Side-chain replacements in a nanobody against a bacterial DUF7587 protein

The nanobody covers a surface of helices and loops on a bacterial DUF7587 domain-containing protein, where aromatic side chains lie among acidic, basic and neutral polar groups. All structures and outcomes here are computed, and none of the binders has been made or measured.

Target sequence: MIALEGGNPTIYGYVFNSNIELDILGLIIVYRSLNGKQEEQALNNTSIQPKNSSANYSIQEHIDNGNLETQYISTTKRQEIAERYASPNPKRGKTESSTIIEIDTDKLNPKKVCDVSNGINPETGVPLNNPARKWARKDSEVLIHGDIPNDAYKIHKKGGNH

Starting nanobody sequence: QVQLVESGGGVVQPGRSLRLSCAASGFTVRNVTTGWYRQAPGKQRELVARIEAGSDTTNYADSVKGRFTISRDNSKNTMYLQMNSLKPEDTAVYYCAAVFERFDGDIYYYWGQGTQVTVSS

Backbone model:
């Protein structure tokens, strides 16, 4: 996929767009703003775990409520979206920036990578119900089912002004 | 498609009880904060009762505490409002609502069409 640009950046076409990275083999790089437990895991160079590895929520359920403890890890194709989630936010009580990792999805089991950025559940081909559909599209969302091994990610930007 | 369908409204005498139901489809009620709101003629819509996603934590308007109970039946994907000791001041259209919350704090409400409750002699 080739990024498209015309003054309003898009992720496709033949004009490069800084919002998505591709390699020659079609790899997709995704970004995640880490929670506190995940930041500890990243700094210790261990697997990044979802909030609840043993849960069995659907993709729809995971996106419907950002506070559920599920087996999915939300990521985005667009670095600026991860930066927005990582930034301090007084309305949410967030006083420090979070660490952002970048994830090479080619190093993951492709059946564990669920690209919902078009608002469609890739496992079923069925559109998500709103508001999840709008949210997934707006955030260019990709879900990782289960752990992200340490060879698949690297720290992109450390939180707390490292 | 997210849908919410209320039932159980009607006309009752003061002091009596009603049970409202809200059948939900397109989402799992346990995983989403849900609640009941009401709107009396000439007034703004107000929260009556709320039950938080993933827990049994509830909140009630002061005017209904001790008289109304919100609950859900996860096997039927249905939410309820038990309304005891009804007063004329409880007369309103009652709406069930589902509150979807994104991680960044963005909030999206879905509403039912409402059911009328009238408390009069």
């Amino acid at each position: 996929m080739i990024a498209l640009e015309g003054g309003n950046p898009t992720i496709y076409g033949y004009v490069f767009n800084s919002n998505i990275e591709l390699d020659i083999l079609g790899l997709i790089i995704v970004y995640r703003s880490l929670n506190g437990k995940q930041e500890e895991q990243a700094l210790n160079n261990t697997s990044i775990q979802p909030k609840n590895s043993s849960a069995n929520y659907s993709i729809q359920e995971h996106i419907d409520n950002g506070n559920l403890e599920t087996q999915y890890i939300s990521t985005t194709k667009r670095q600026e979206i991860a930066e927005r989630y990582a930034s301090p936010n007084p309305k949410r009580g967030k006083t420090e920036s979070s660490t952002i990792i970048e994830i090479d999805t080619d190093k993951l089991n492709p059946k564990k990578v669920c690209d919902v950025s078009n608002g469609i559940n890739p496992e079923t081909g069925v559109p998500l119900n709103n508001p999840a559909r709008k949210w997934a599209r707006k955030d260019s969302e990709v879900l990782i089912h289960g752990d992200i091994p340490n060879d698949a990610y690297k720290i992109h930007k450390k939180g707390g002004n490292h | 498609q997210v849908q919410l369908v209320e039932s159980g409204g009607g006309v009752v005498q003061p002091g009596r009880s009603l049970r409202l139901s809200c059948a939900a489809s397109g989402f799992t009620v346990r995983n989403v904060t849900t609640g009941w709101y009401r709107q009396a003629p000439g007034k703004q819509r107000e929260l009556v009762a709320r039950i938080e996603a993933g827990s049994d934590t509830t909140n009630y308007a002061d005017s209904v505490k001790g008289r109304f109970t919100i609950s859900r039946d996860n096997s039927k994907n249905t939410m309820y409002l038990q309304m005891n000791s009804l007063k004329p001041e409880d007369t309103a259209v009652y709406y069930c609502a589902a509150v979807f919350e994104r991680f960044d704090g963005d909030i999206y409400y879905y509403w039912g069409q409402g059911t009328q409750v009238t408390v009069s002699s």

Residues are numbered sequentially along each chain, without an antibody numbering scheme. Each step modifies the reference, the best design so far, and is compared with it.

Step 1 is N31H+R102K. In CDR1, Asn31 rests against target Tyr57 and Leu68 and hydrogen-bonds to Glu61 and Asn65. In CDR3, Arg102 forms salt bridges with target Asp139 and Glu141 and contacts Tyr85 and Trp135. Against the reference, the prediction is worse. His31 loses target Leu68 and Asn65, while Lys102 loses Glu141 and sits near the target's like-charged Lys138. Lysine may span the acidic pair less well than arginine, although either replacement could be responsible.

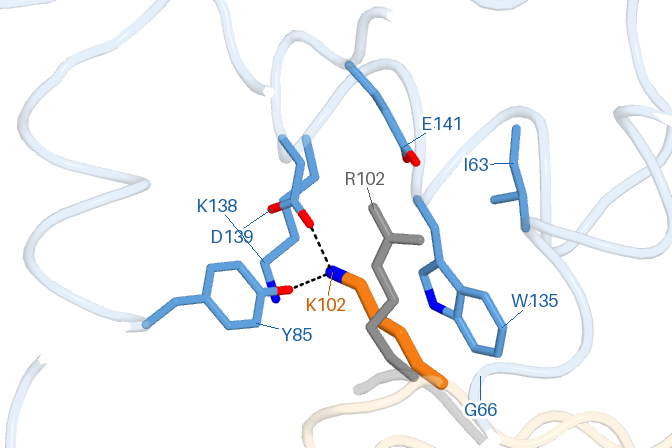
R102K near target Tyr85, Trp135, Asp139 and Glu141, with the old side chain gray, the new one orange and target residues blue. Throughout, dashed lines are the polar contacts of just the one model drawn; the discussion ignores those that don't recur across predictions.

Step 2 is G26D+F27Y in CDR1. Gly26 makes a backbone hydrogen bond to target Asn129, and Phe27 only grazes target Asp64. In this variant, predicted recognition of the target is far poorer than in the reference. The nanobody cannot be placed reliably, so contacts offer no explanation. One possibility is that the loop needs the backbone freedom of glycine.

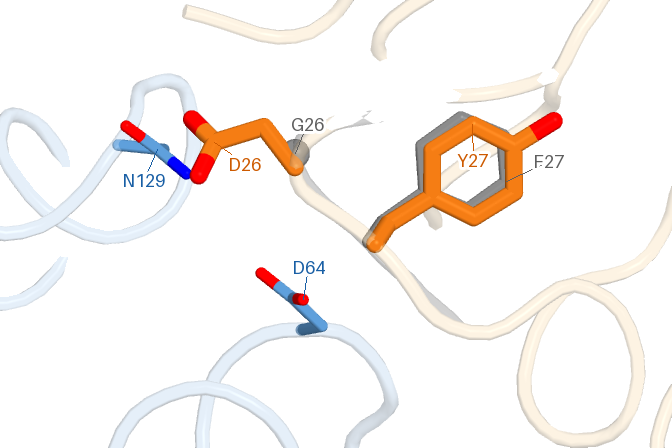
G26D+F27Y laid onto the earlier design's pose, beside target Asp64 and Asn129.

Step 3 is E101V, at a CDR3 residue whose backbone pairs with that of target Gly66. E101V makes predicted binding much weaker. Val101 keeps the pairing and touches target Asn67, but binder Arg102, Asp106 and Tyr108 lose interactions with target Tyr85, Trp135 and Pro131, respectively. A purely nonpolar side chain here may shift the rest of the loop.

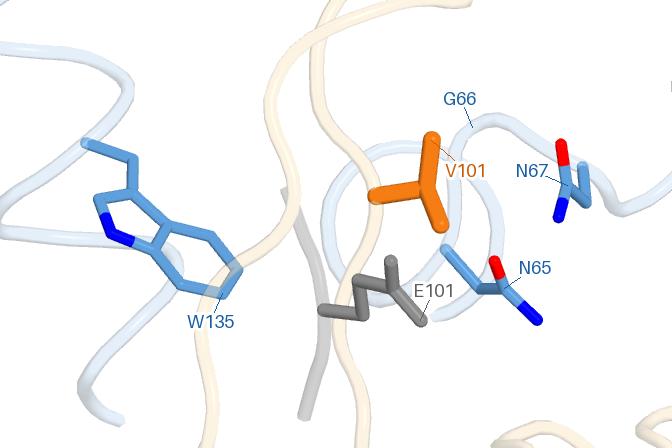
E101V with target Asn65, Gly66, Asn67 and Trp135.

Step 4, E101T, replaces the same glutamate, with its backbone bond to target Gly66. The computed result is better, and this variant becomes the reference. Thr101 pairs with the backbone of target Asp64 as well as Gly66. Threonine resembles valine in shape, so its hydroxyl probably matters: a short, polar side chain may seat the loop more closely.

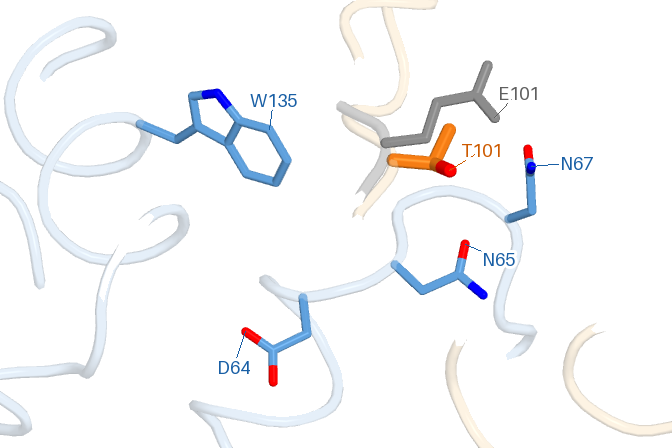
E101T with target Asp64, Asn65, Asn67 and Trp135.

Step 5 is G26T+Y108M. Gly26 bonds to target Asn129, and Tyr108 in CDR3 now lies against target Pro131 and Trp135. Modelled recognition is far poorer than in the reference. Met108 retains the packing, but Thr26 scarcely reaches Asn129, and binder Tyr110 loses its hydrogen bond to the backbone of target Asn130. Suspicion again falls on the loss of glycine, though neither step isolates it.

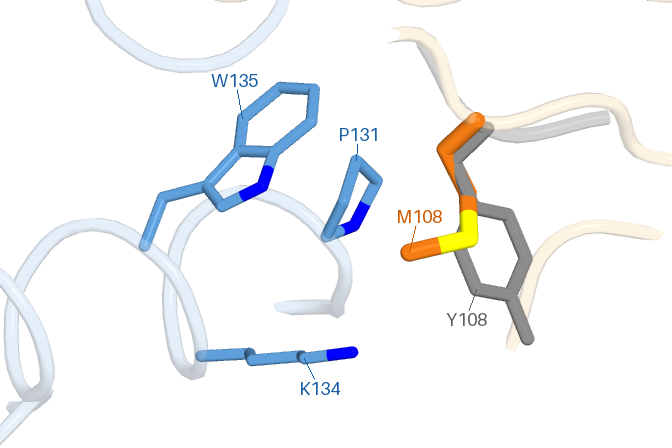
Y108M beside target Pro131, Lys134 and Trp135.

Step 6, R102G, removes the side chain that lies on target Trp135 and pairs with Asp139 and Glu141. It makes predicted binding much weaker. Gly102 barely reaches Trp135. New contacts elsewhere, including a salt bridge from binder Asp106 to target Lys138, apparently cannot replace the arginine's charge pairing and packing.

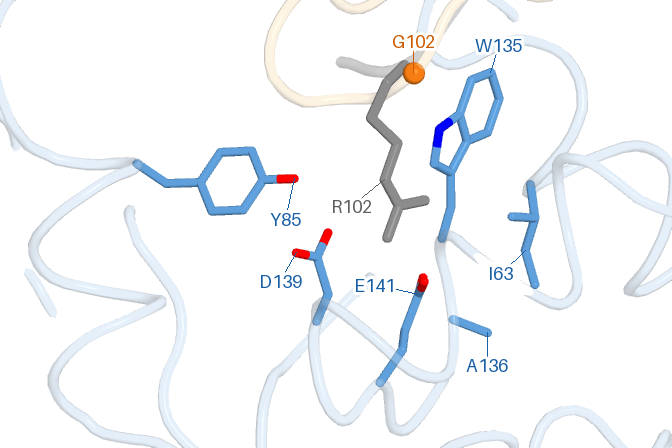
R102G with target Tyr85, Trp135, Asp139 and Glu141.

Step 7 is N31T+Y108E. Asn31 contacts target Tyr57, Glu61, Asn65 and Leu68, while Tyr108 covers target Pro131 and Trp135. The prediction is better than for the reference, and both replacements are carried forward with E101T. Thr31 trades the hydrogen bond to Glu61 for packing and keeps its other partners. Glu108 stays on Pro131 and forms a salt bridge with target Lys134. Binder Asp106 also pairs with target Arg92, although Tyr110 loses its bond to target Asn130. Improved charge matching is a plausible cause, but the two replacements cannot be credited separately.

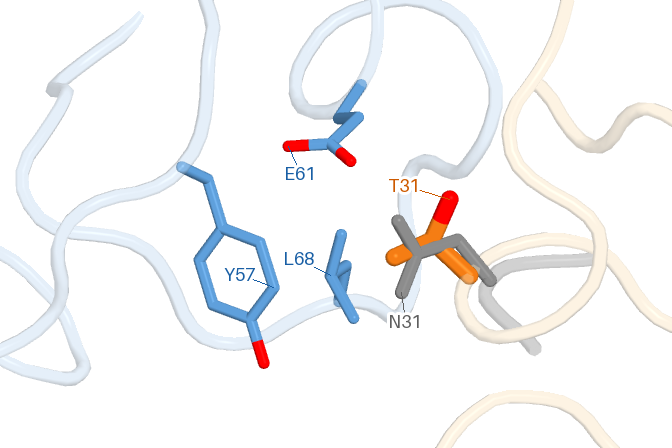
N31T among target Tyr57, Glu61 and Leu68.

Step 8, D106L, replaces the CDR3 aspartate paired with target Arg92. Predicted recognition is about equal to that of the reference, which is retained. Leu106 rests on target Trp135, and this nonpolar contact may offset the lost salt bridge.

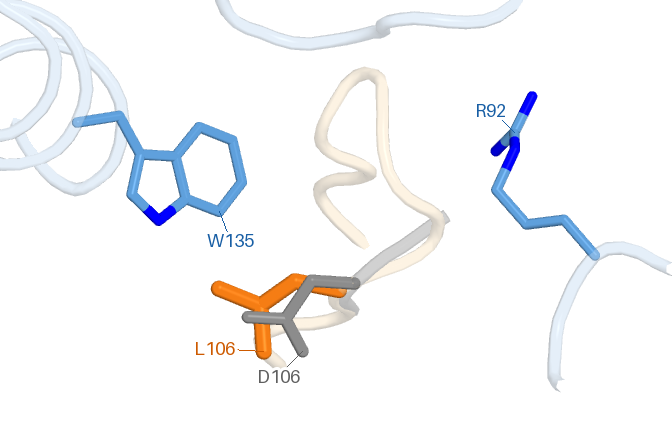
D106L with target Arg92 and Trp135.

Step 9 is Y110H, at a CDR3 tyrosine that lies against target Pro131. It leaves computed binding essentially no different and is not adopted. His110 keeps the proline contact, suggesting that a smaller ring suffices. The bridge from binder Asp106 to target Arg92 disappears without evident cost.

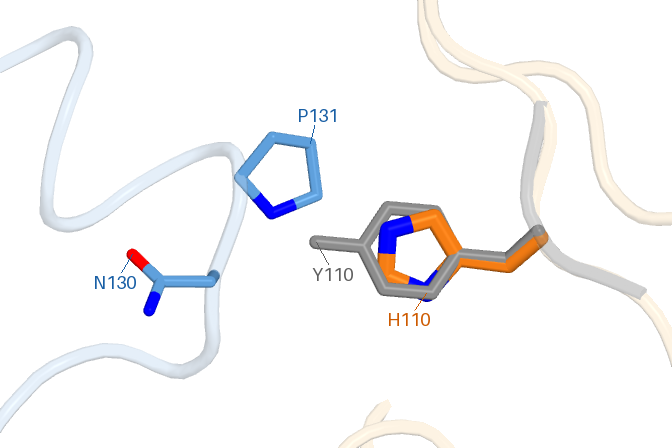
Y110H beside target Asn130 and Pro131.

Step 10 is D104Q, at a CDR3 aspartate that sits against target Tyr85. Relative to the reference, the prediction is worse. Gln104 leaves Tyr85 and makes a backbone hydrogen bond to target Arg92, while binder Phe103 loses contact with target His62. The shorter aspartate may help position the neighboring ring.

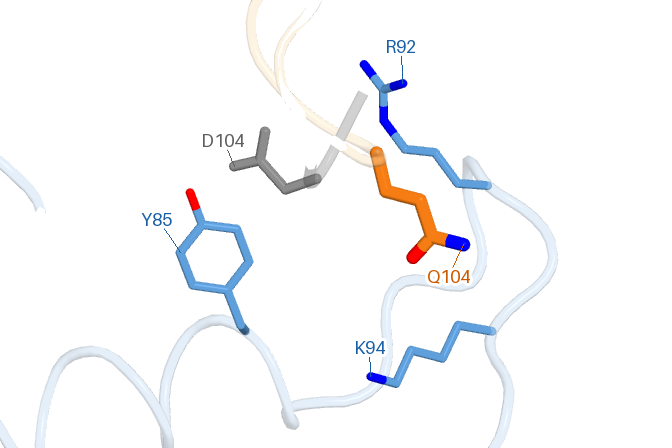
D104Q with target Tyr85, Arg92 and Lys94.

Step 11, G105D, adds a side chain where CDR3 only brushes target Arg92. In this variant, modelled recognition is poorer than in the reference. Asp105 gains no firm contact, and binder Arg102, Phe103 and Asp106 lose interactions with target Tyr85, His62 and Arg92, respectively. Glycine probably permits a turn that aligns these neighbors.

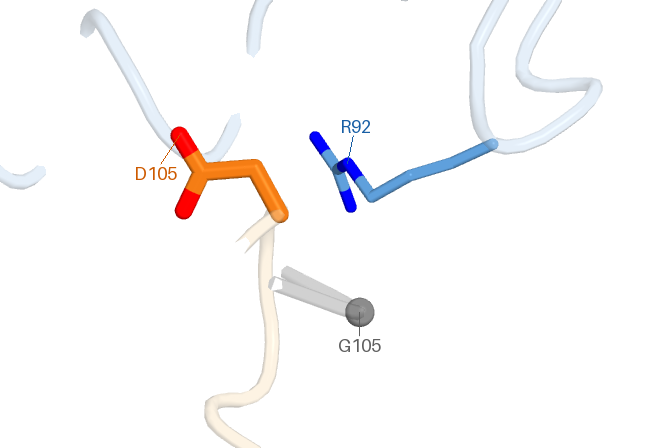
G105D near target Arg92.

Step 12 is R102N+D104E. Arg102 engages target Tyr85, Trp135, Asp139 and Glu141, and Asp104 also touches Tyr85. The pair makes predicted binding weaker. Asn102 keeps only the packing on Trp135. Glu104 stays on Tyr85 and gains a salt bridge to target Arg84 and a backbone bond to Arg92, but approaches the like-charged Asp139. Losing the arginine's charge pairing likely outweighs these gains, though the effects are not separated.

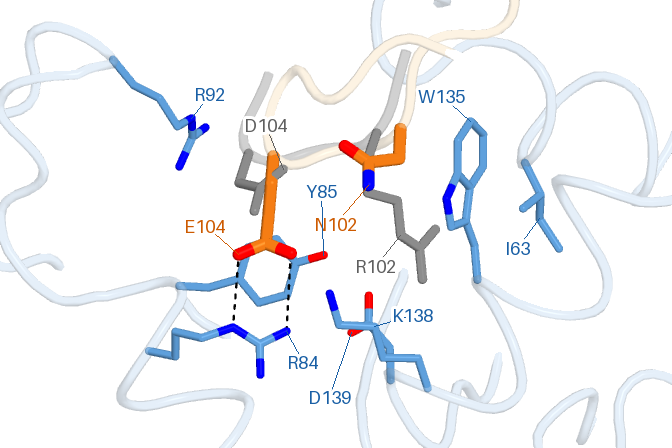
R102N+D104E with target Arg84, Tyr85, Arg92, Trp135 and Asp139.

Step 13, Y110V, removes the ring lying on target Pro131. The computed result is roughly equivalent, and the reference stands. Val110 has no persistent contact with the target, which suggests that packing from this position contributes little.

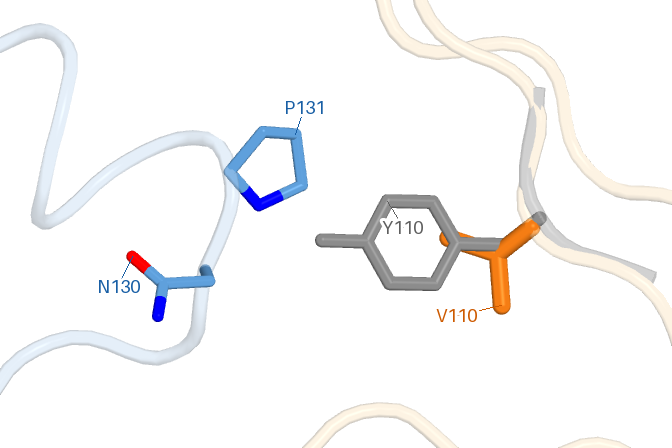
Y110V beside target Asn130 and Pro131.

Step 14 is R102K+D104I, replacing the arginine paired with target Asp139 and Glu141 and the aspartate on target Tyr85. Predicted recognition is poorer than in the reference. Lys102 again misses Glu141 and here lies near the target's positive Arg84. Ile104 and binder Phe103 settle against target Arg92, and Phe103 leaves target His62, Gly66 and Ser74. Incomplete charge pairing and the displaced ring may both contribute.

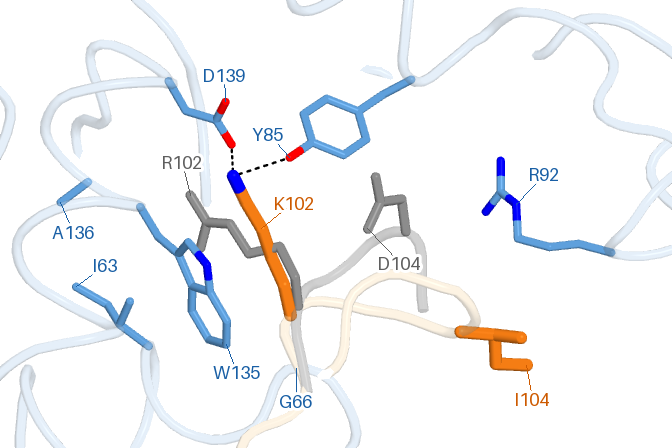
R102K+D104I with target Gly66, Tyr85, Arg92, Trp135 and Asp139.

Step 15, D106W, replaces the aspartate that pairs with target Arg92. It makes little difference to expected binding and is not adopted. Trp106 lies against target Trp135, while binder Glu108 gains a hydrogen bond to that residue and leaves target Pro131. As with leucine, packing appears to compensate for the salt bridge.

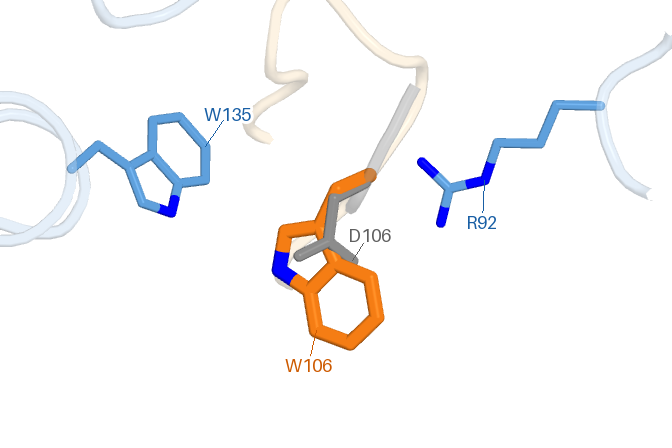
D106W with target Arg92 and Trp135.

The best design overall is N31T+E101T+Y108E, from step 7. It is predicted to be far better than the starting nanobody, and its interface is modelled with confidence.

Final sequence: QVQLVESGGGVVQPGRSLRLSCAASGFTVRTVTTGWYRQAPGKQRELVARIEAGSDTTNYADSVKGRFTISRDNSKNTMYLQMNSLKPEDTAVYYCAAVFTRFDGDIEYYWGQGTQVTVSS

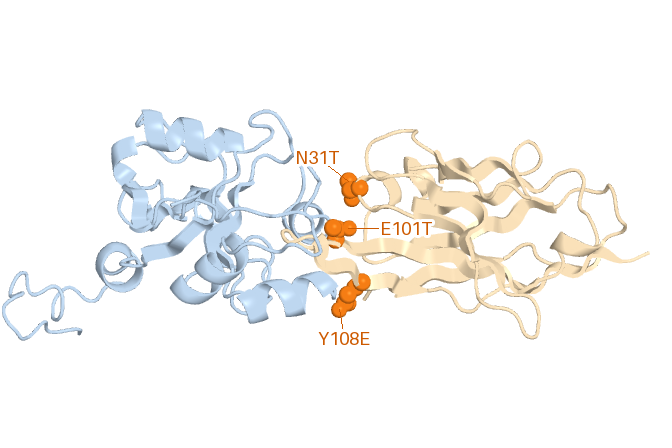
The whole final complex, with the target pale blue, the binder pale orange and the side chains of N31T+E101T+Y108E as orange spheres.

The predictions favor an interface carried mainly by CDR3. Its clearest requirement is arginine at 102, lying on target Trp135 and reaching Asp139 and Glu141. Around it, they favor a small polar threonine at 101, aspartate at 104 and glycine at 105. Binder Phe100 and Phe103 supply aromatic packing, although neither is varied. Threonine at 31, against target Tyr57 and Leu68, and glutamate at 108, beside target Lys134, are favored as a pair. Binder positions 106 and 110 tolerate every replacement tried. The changes to avoid are replacing Arg102, placing valine at 101, lengthening Asp104, putting aspartate at 105 and, on evidence from paired replacements only, giving up Gly26.